# Nanobody edits against a bacterial nucleotidyl transferase domain protein

The target is the polymerase nucleotidyl transferase domain-containing protein from Bacteria.

Target sequence: MNEKELLDRVAKVILETAQPRRIVLFGSRARGESNPDSDFDLLVIMPDGTCTEEIDRQIRRRLIDPHVSYDILVLTESGYHEKSQEGWLFFAEIERDGRILYAA

Starting nanobody, numbered sequentially along the chain: QVQLQESGGGLVQPGGSLRLSCAASGLDYDFYSMSWYRQAPGKERELVATTFGYISVTQYADSVKGRFTISRDNAKNTVSLQMNSLKPEDTAVYYCNLRIIPFRGSTDYWGQGTQVTVSS

Modelled complex:
């Protein structure tokens, strides 16, 4: 299964599980620096009021593939805003390199 | 820059079908959406259907779900809207939209619009 097919499957699982505002690919795959063994790094931005821990658990339960490594981060819109303002290089890199897979 | 060319509008009887097409040229970015919007006289422009350029995800307004199908031909950079079981309330000018969505901000491109009239 190629990268586009894997991303398509992951996005469909996320959309079947939740109603996110955005799904963002980040990390080495978003930068074009990946290899077949690279993680799929995904940010799922949910509406405020969402229990993100429950959404994360439901998504991970539905992504049952031992040959693919997913790194999924679920945040609310305001949660993302707060974390991005804390100045962590991680969020600056997402905003520089991130690829929007889905936006409501 | 991106240019959108719409076609396929017209007059049709209730229960009939139409297929709209939108061809994009000048696009060199993979992470975008293509959508159909419509605007009836005296009303706000509303979203009808959306598809995304990188993944095979589609979404529909509740009022058209099950009757309209958005599809995409990546080889021709063309998006189509198959409209079945048309109703008088579907009468509107239909607009093609392409939205490039970098992480912050967005850039929209719009077609000229094509009239769809559902009337006996």

All structures and binding outcomes described here are computed by models; none has been measured in an experiment.

## p.Gln59Phe in CDR2

The p.Gln59Phe mutant is a poorer predicted binder than the starting design, which remains the best design so far. The edit replaces a polar amide in CDR2 with a nonpolar aromatic ring. The model places neither version on the target with confidence, so no contact can be compared. Losing the amide's hydrogen-bonding ability is one possible reason.

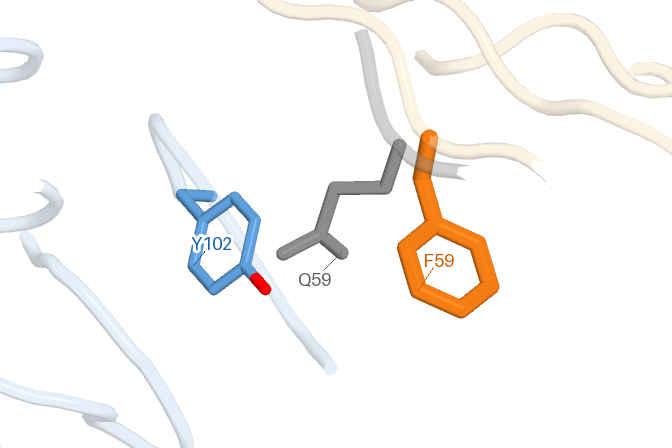
p.Gln59Phe, with the old side chain in gray, the new one in orange and the target's Tyr102 in blue. Dashes in these pictures mark polar contacts in a single prediction; the description keeps to bonds found in a majority of the models.

## p.Ser56Trp in CDR2

With p.Ser56Trp, the mutant scores below the best design so far, and Ser56 is kept. A small hydroxyl side chain in CDR2 gives way to a bulky indole. The binding position is uncertain before and after the edit, so the contacts do not explain the result. The loss of the small polar group may contribute.

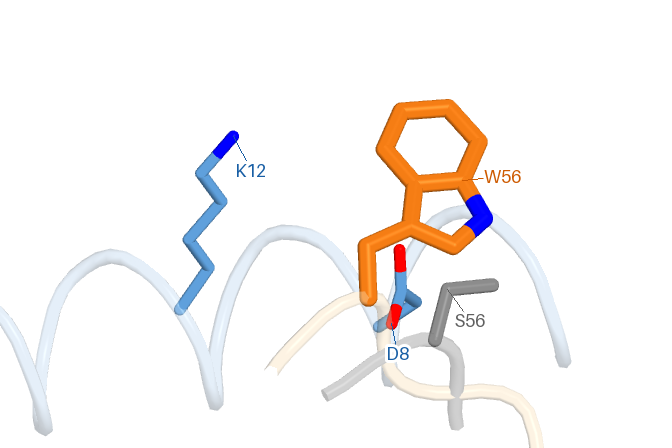
p.Ser56Trp, drawn with the target's Asp8 and Lys12.

## p.Tyr54Glu in CDR2

For p.Tyr54Glu, the predicted effect is neutral: the mutant scores about level with the best design so far, and Tyr54 stays. The edit swaps a large aromatic side chain in CDR2 for a smaller, negatively charged one. Again there is no trustworthy placement for either version, and the modelled contacts cannot say why so large a chemical change leaves the score where it was.

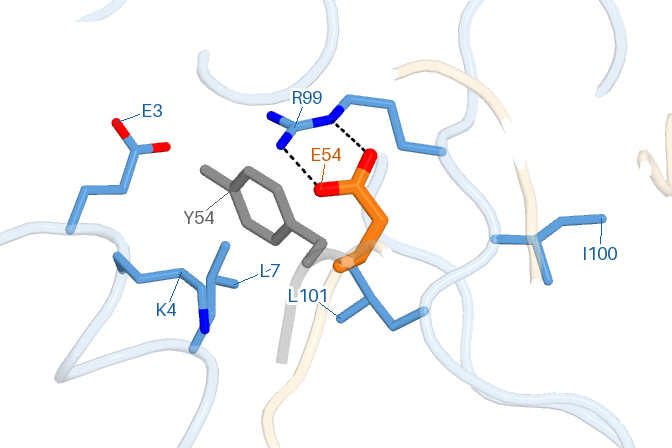
p.Tyr54Glu, drawn with the target's Glu3, Lys4, Leu7, Arg99, Ile100 and Leu101.

## p.Arg104Glu in CDR3

The predicted effect of p.Arg104Glu is negative, and the best design so far keeps Arg104. This edit reverses the charge near the middle of CDR3, from positive to negative. Neither version has a reliable set of target contacts. The result may mean that a positive charge suits this position better, but the models show no partner that would confirm it.

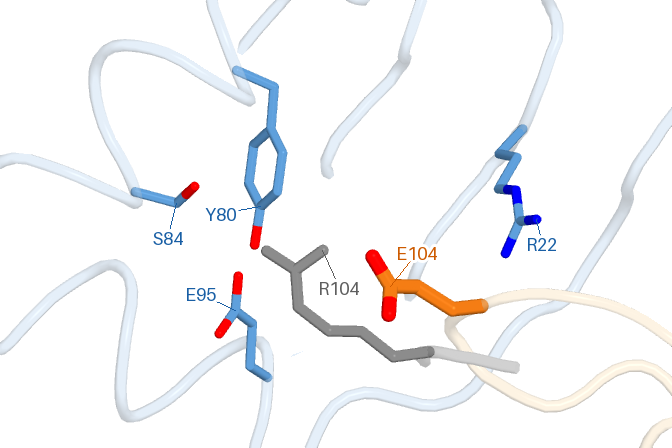
p.Arg104Glu, drawn with the target's Arg22, Tyr80, Ser84 and Glu95.

## p.Phe103His in CDR3

The p.Phe103His mutant scores below the best design so far and is not carried forward. In CDR3, a fully nonpolar ring is exchanged for a smaller, more polar one. Since both versions lack a dependable placement, the contacts at residue 103 are unknown here. A preference for a larger nonpolar side chain would fit the outcome.

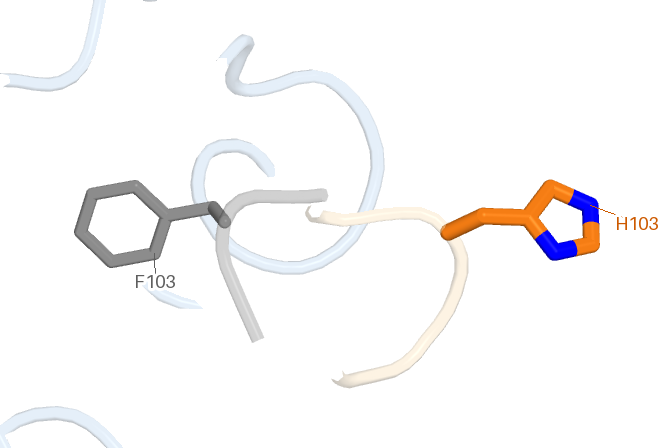
p.Phe103His, with the old binder laid onto the new pose; no target residue is close enough to be drawn.

## p.Ser56Gly in CDR2

Replacing Ser56 with glycine, p.Ser56Gly, gives a poorer predicted binder, so serine stays in the best design so far. The edit removes the side chain's hydroxyl and adds no bulk, unlike the earlier tryptophan at this position. The placement is still unresolved on both sides of the comparison. Both edits lose the hydroxyl and both score lower, which hints that this group is useful.

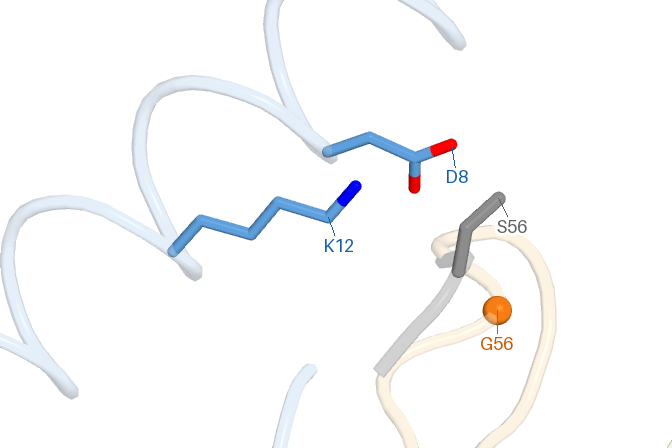
p.Ser56Gly, drawn with the target's Asp8 and Lys12.

## p.Phe103Leu in CDR3

The p.Phe103Leu mutant is also a poorer predicted binder, and Phe103 remains. Leucine keeps the nonpolar character of phenylalanine but lacks its aromatic ring and some of its size. No confident contacts exist for either side chain. Taken with the histidine edit, the result suggests that position 103 wants a side chain that is both large and nonpolar.

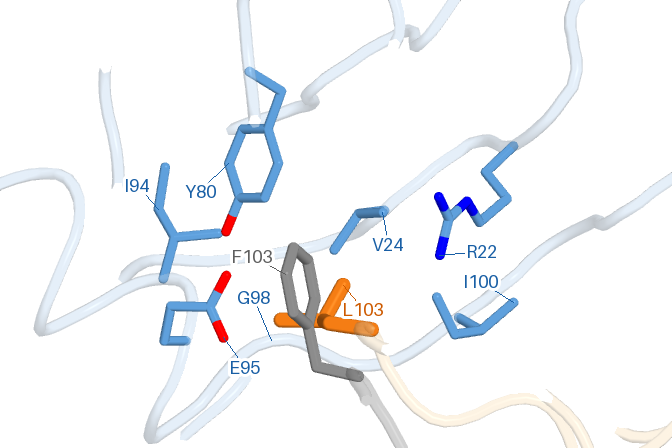
p.Phe103Leu, drawn with the target's Arg22, Val24, Tyr80, Ile94, Glu95, Gly98 and Ile100.

## p.Tyr54Val in CDR2

The p.Tyr54Val mutant scores far above the best design so far and takes its place, so Val54 is carried forward. The position of Tyr54 was unresolved, whereas the model now places the binder with confidence. Val54 sits against the target's Lys4, Leu7 and Leu101. A compact, nonpolar side chain probably suits this largely nonpolar patch better than a bulky tyrosine.

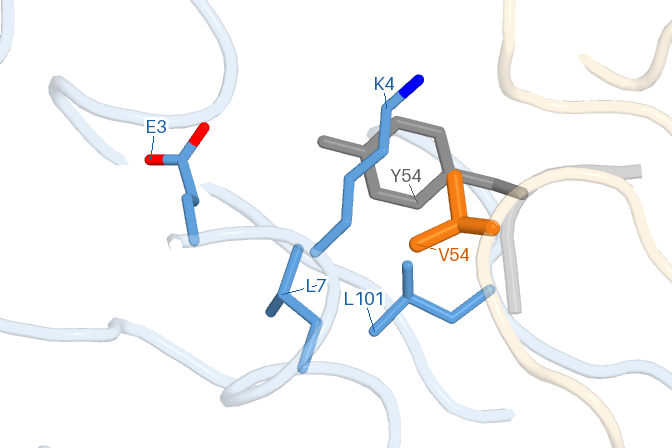
p.Tyr54Val, drawn with the target's Glu3, Lys4, Leu7 and Leu101.

## p.Phe52Tyr in CDR2

For p.Phe52Tyr, the mutant scores about the same as the best design so far, which keeps Phe52. The phenylalanine in CDR2 lies against the target's Tyr102. Tyrosine holds that contact, and its side chain also hydrogen-bonds to the backbone of the target's Ala103. The extra bond brings no predicted gain, perhaps because burying a polar hydroxyl has a cost of its own.

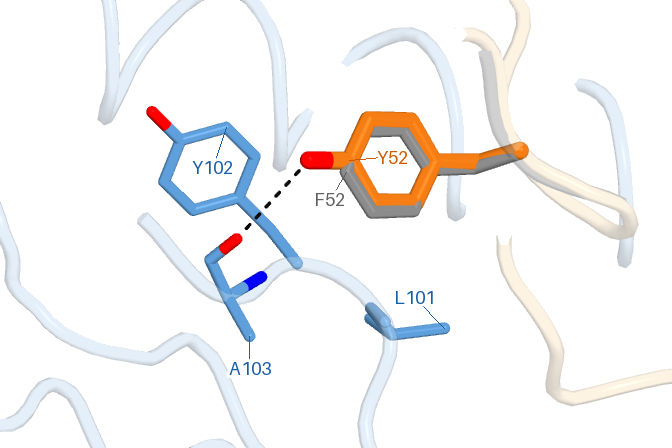
p.Phe52Tyr, drawn with the target's Leu101, Tyr102 and Ala103.

## p.Phe103Ile in the Val54 design

The predicted effect of p.Phe103Ile is strongly negative, and the best design so far is unchanged. Its Phe103 now has a clear role: the ring contacts the target's Val24, Leu43, Ile45, Tyr80, Ile94, Glu95 and Gly98, while the residue's backbone hydrogen-bonds to the target's Arg22. With isoleucine, the model loses its confident placement altogether. The smaller side chain, without a ring, probably fills this mostly nonpolar site less well.

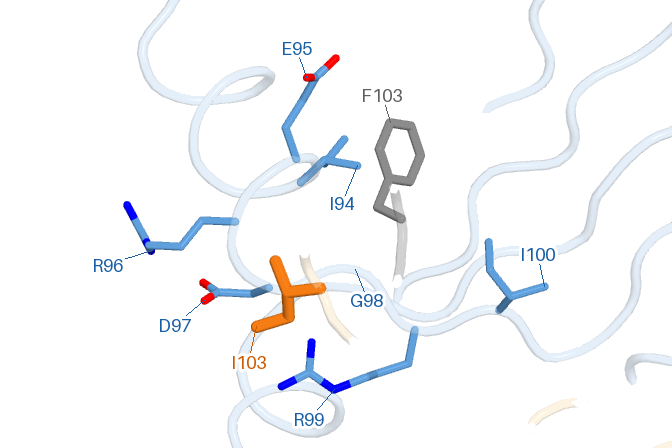
p.Phe103Ile, with the variant laid onto the earlier design's pose and the target's Ile94 to Ile100 drawn.

## p.Phe103His in the Val54 design

Retried in the new background, p.Phe103His gives a poorer predicted binder, and Phe103 stays. The broad contact made by phenylalanine shrinks to a marginal touch on the target's Glu95 and Gly98, and the backbone hydrogen bond to Arg22 disappears. Histidine is aromatic, so a ring alone does not seem to be enough; its smaller size and greater polarity are the likely drawbacks.

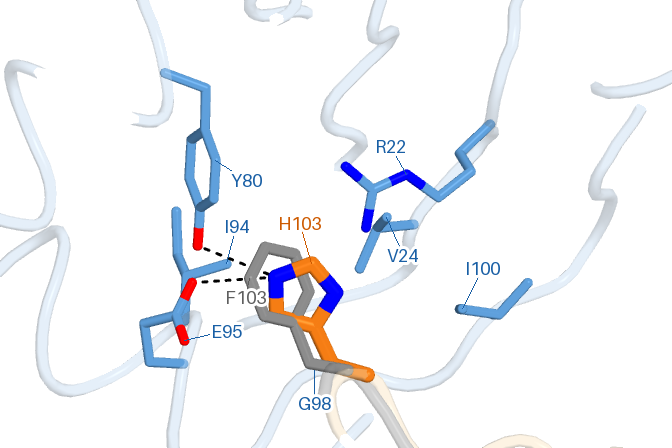
p.Phe103His, drawn with the target's Arg22, Val24, Tyr80, Ile94, Glu95, Gly98 and Ile100.

## p.Phe31Tyr in CDR1

The p.Phe31Tyr mutant is on a par with the best design so far, so Phe31 is retained. In CDR1, Phe31 rests against the target's Leu25, Arg99 and Leu101. Tyrosine keeps the contacts with Arg99 and Leu101 but gives up Leu25, and elsewhere the binder's Phe103 no longer touches the target's Gly98. These small losses leave the score level, probably because the aromatic ring is preserved.

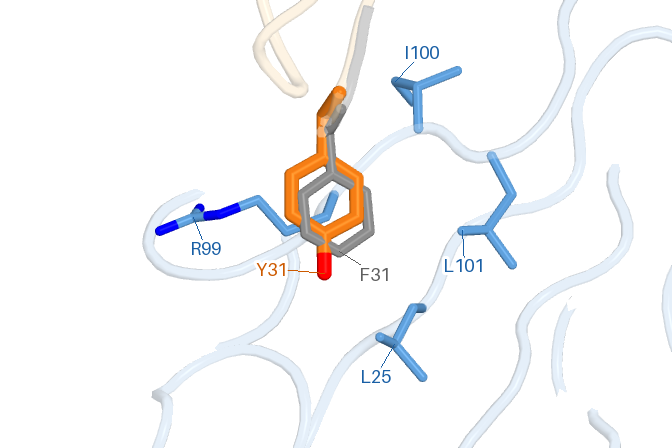
p.Phe31Tyr, drawn with the target's Leu25, Arg99, Ile100 and Leu101.

## p.Ile101Leu in CDR3

With p.Ile101Leu, the mutant is a better predicted binder and becomes the best design so far, now carrying Val54 and Leu101. Both side chains lie against the target's Ile100, but Leu101 adds a backbone-to-backbone hydrogen bond with that residue.

Other contacts shift too. The binder's Ile55 reaches the target's Leu101, Val57 reaches Lys12, and the side chain of Gln59 hydrogen-bonds to the backbone of Ala103. The hydrogen bond from Phe103's backbone to Arg22 is lost. Because the two side chains are so alike in size and polarity, the gain more likely reflects a better-settled interface than new side-chain chemistry.

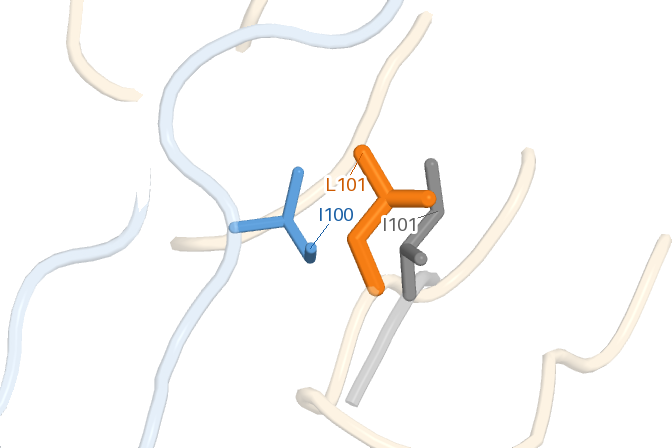
p.Ile101Leu, drawn with the target's Ile100.

## p.Phe103Ile in the Val54 and Leu101 design

Here p.Phe103Ile again scores below the best design so far, and Phe103 is kept. Phenylalanine touches the target's Val24, Ile45, Tyr80, Ile94, Glu95 and Gly98, with a backbone-to-backbone hydrogen bond to Gly98. Isoleucine keeps only Val24, Glu95 and Gly98 and loses that bond.

Elsewhere, the binder's Ile55 leaves the target's Leu101, and the binder's Arg104 is no longer close to the similarly charged Arg22. The smaller nonpolar contact is the likeliest reason for the drop.

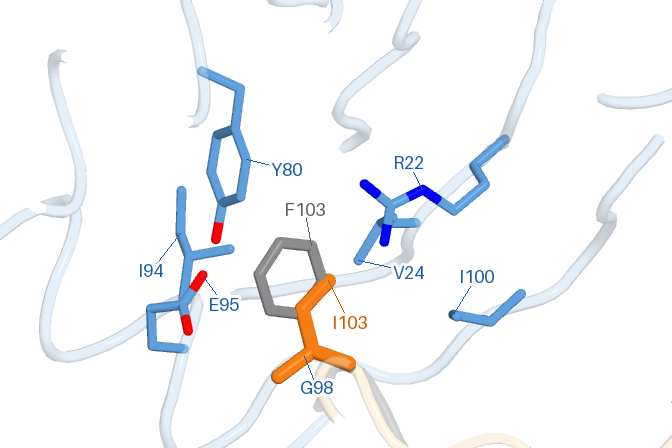
p.Phe103Ile, drawn with the target's Arg22, Val24, Tyr80, Ile94, Glu95, Gly98 and Ile100.

## p.Val54Trp in CDR2

The p.Val54Trp mutant is a far poorer predicted binder, and Val54 remains in the best design so far. Valine touches the target's Leu7 and Leu101; tryptophan touches both, along with Glu3 and Lys4. Despite this wider contact, the salt bridge between the binder's Asp30 and the target's Lys4 is lost. Arg104 also moves away from the target's Arg22, which should not hurt in itself. The indole's bulk probably disturbs more than it adds.

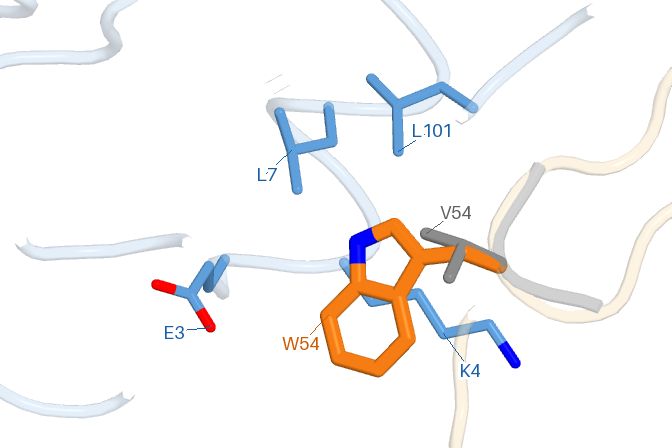
p.Val54Trp, drawn with the target's Glu3, Lys4, Leu7 and Leu101.

## p.Pro102Leu in CDR3

The predicted effect of p.Pro102Leu is negligible, and the best design so far keeps Pro102. Proline makes only slight contact with the target's Gly98 and Ile100, and leucine makes equally slight contact with Arg22 and Ile100.

Around it, Phe103 regains a backbone hydrogen bond to Arg22. Meanwhile Phe31 loses the target's Leu25, Ile55 loses Leu101 and Val57 loses Lys12. These changes may roughly cancel, and residue 102 itself contributes little either way.

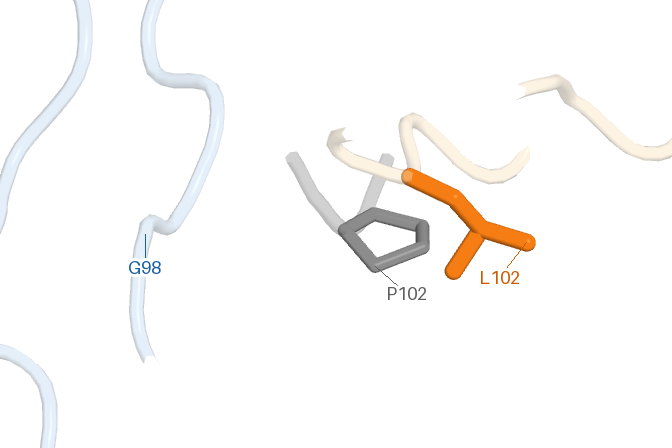
p.Pro102Leu, drawn with the target's Gly98.

## p.Leu101Asp in CDR3

The p.Leu101Asp mutant scores far below the best design so far, so Leu101 stays. Leucine rests on the target's Ile100 and shares a backbone-to-backbone hydrogen bond with it. Once aspartate is introduced, the model offers no dependable placement. A negative charge is probably a poor match for a spot where the main partner is a nonpolar isoleucine.

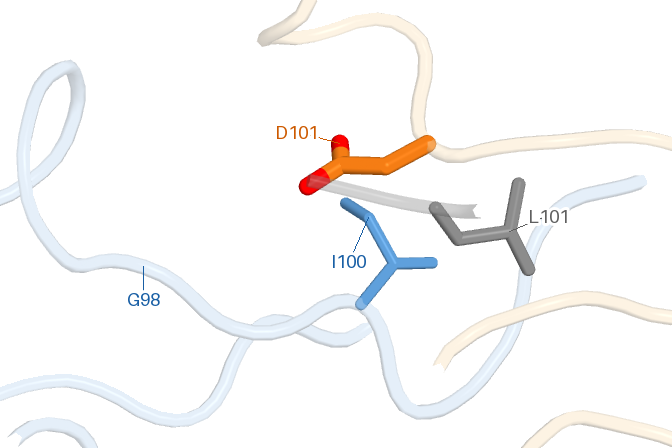
p.Leu101Asp, drawn with the target's Gly98 and Ile100.

## p.Ile100Leu in CDR3

The p.Ile100Leu mutant is a better predicted binder and becomes the best design so far, adding Leu100 to Val54 and Leu101. Neither the old nor the new side chain at this CDR3 position makes a lasting contact with the target. The listed contacts therefore do not explain the gain; an indirect effect on the shape of the loop is possible, but it is not shown.

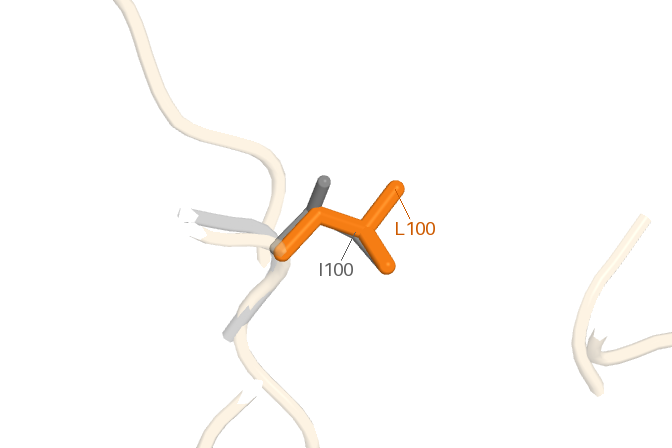
p.Ile100Leu; no target residue is close enough to be drawn.

## p.Leu101Arg in CDR3

The predicted effect of p.Leu101Arg is strongly negative, and Leu101 is retained. The edit puts a long, positively charged side chain where leucine meets the target's Ile100, and the confident placement is lost. Aspartate and arginine carry opposite charges yet both score far lower, so charge of either sign seems unwelcome here.

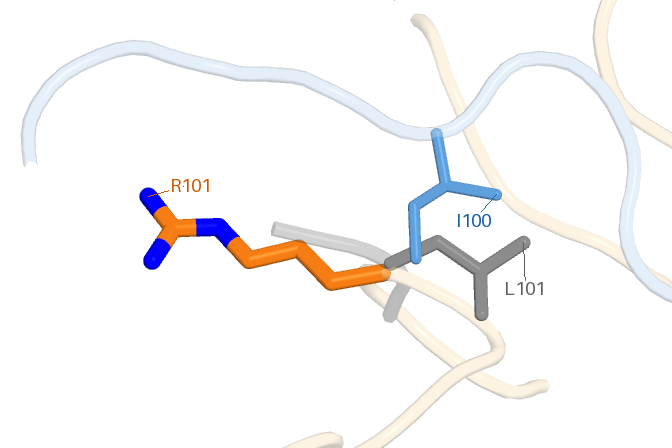
p.Leu101Arg, with the variant laid onto the earlier design's pose and the target's Ile100 drawn.

## The final design

The overall best design carries p.Tyr54Val, p.Ile100Leu and p.Ile101Leu. It is a far better predicted binder than the starting nanobody, and its modelled interface is confident.

Final sequence: QVQLQESGGGLVQPGGSLRLSCAASGLDYDFYSMSWYRQAPGKERELVATTFGVISVTQYADSVKGRFTISRDNAKNTVSLQMNSLKPEDTAVYYCNLRLLPFRGSTDYWGQGTQVTVSS

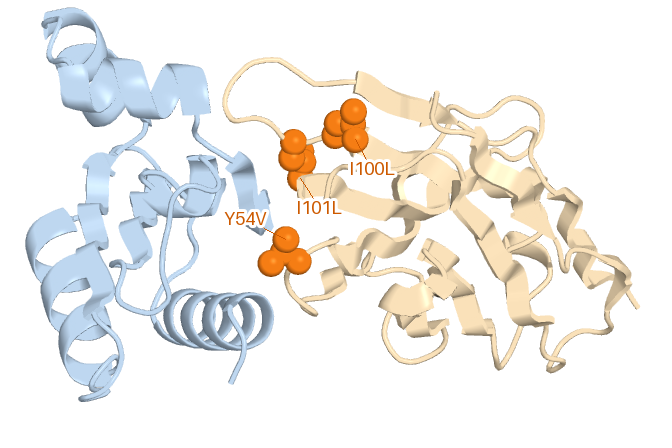
The whole final complex, with the target in pale blue, the binder in pale orange and the side chains that differ from the start as orange spheres.

## What this target wants from a binder

The predictions favor a mostly nonpolar interface, framed by a few polar and charged contacts.

Position 103 is the clearest anchor. It favors phenylalanine, which in the final model meets the target's Val24, Leu43, Ile45, Tyr80, Ile94, Glu95 and Gly98. Leucine, isoleucine and histidine all score lower, so size, nonpolar character and an aromatic ring appear to matter together.

Position 54 favors compact, nonpolar valine against the target's Lys4, Leu7 and Leu101. Tyrosine and tryptophan are both far poorer choices in the predictions, so bulk is best avoided. Glutamate only matches tyrosine, and was tried only in the starting design.

Position 101 favors leucine beside the target's Ile100. Isoleucine is acceptable but weaker in the predictions, while a charge of either sign is strongly disfavored. Leucine is also preferred at position 100, for reasons the contacts do not reveal.

Positions 31 and 52 favor an aromatic ring, with phenylalanine and tyrosine about equal; no non-aromatic residue is tested at either. Position 102 tolerates both proline and leucine.

The polar positions call for more caution, because their edits are tried only in the starting design, which has no confident placement. In the final model, Ser56 hydrogen-bonds to the target's Asp8 and Lys12, Gln59 bonds to Tyr102 and the backbone of Ala103, and Arg104 forms a salt bridge with Glu95 despite lying near Arg22. These contacts fit the lower scores seen when each residue is replaced. Asp30 pairs with the target's Lys4, and keeping that salt bridge seems sensible, although no edit tests it directly.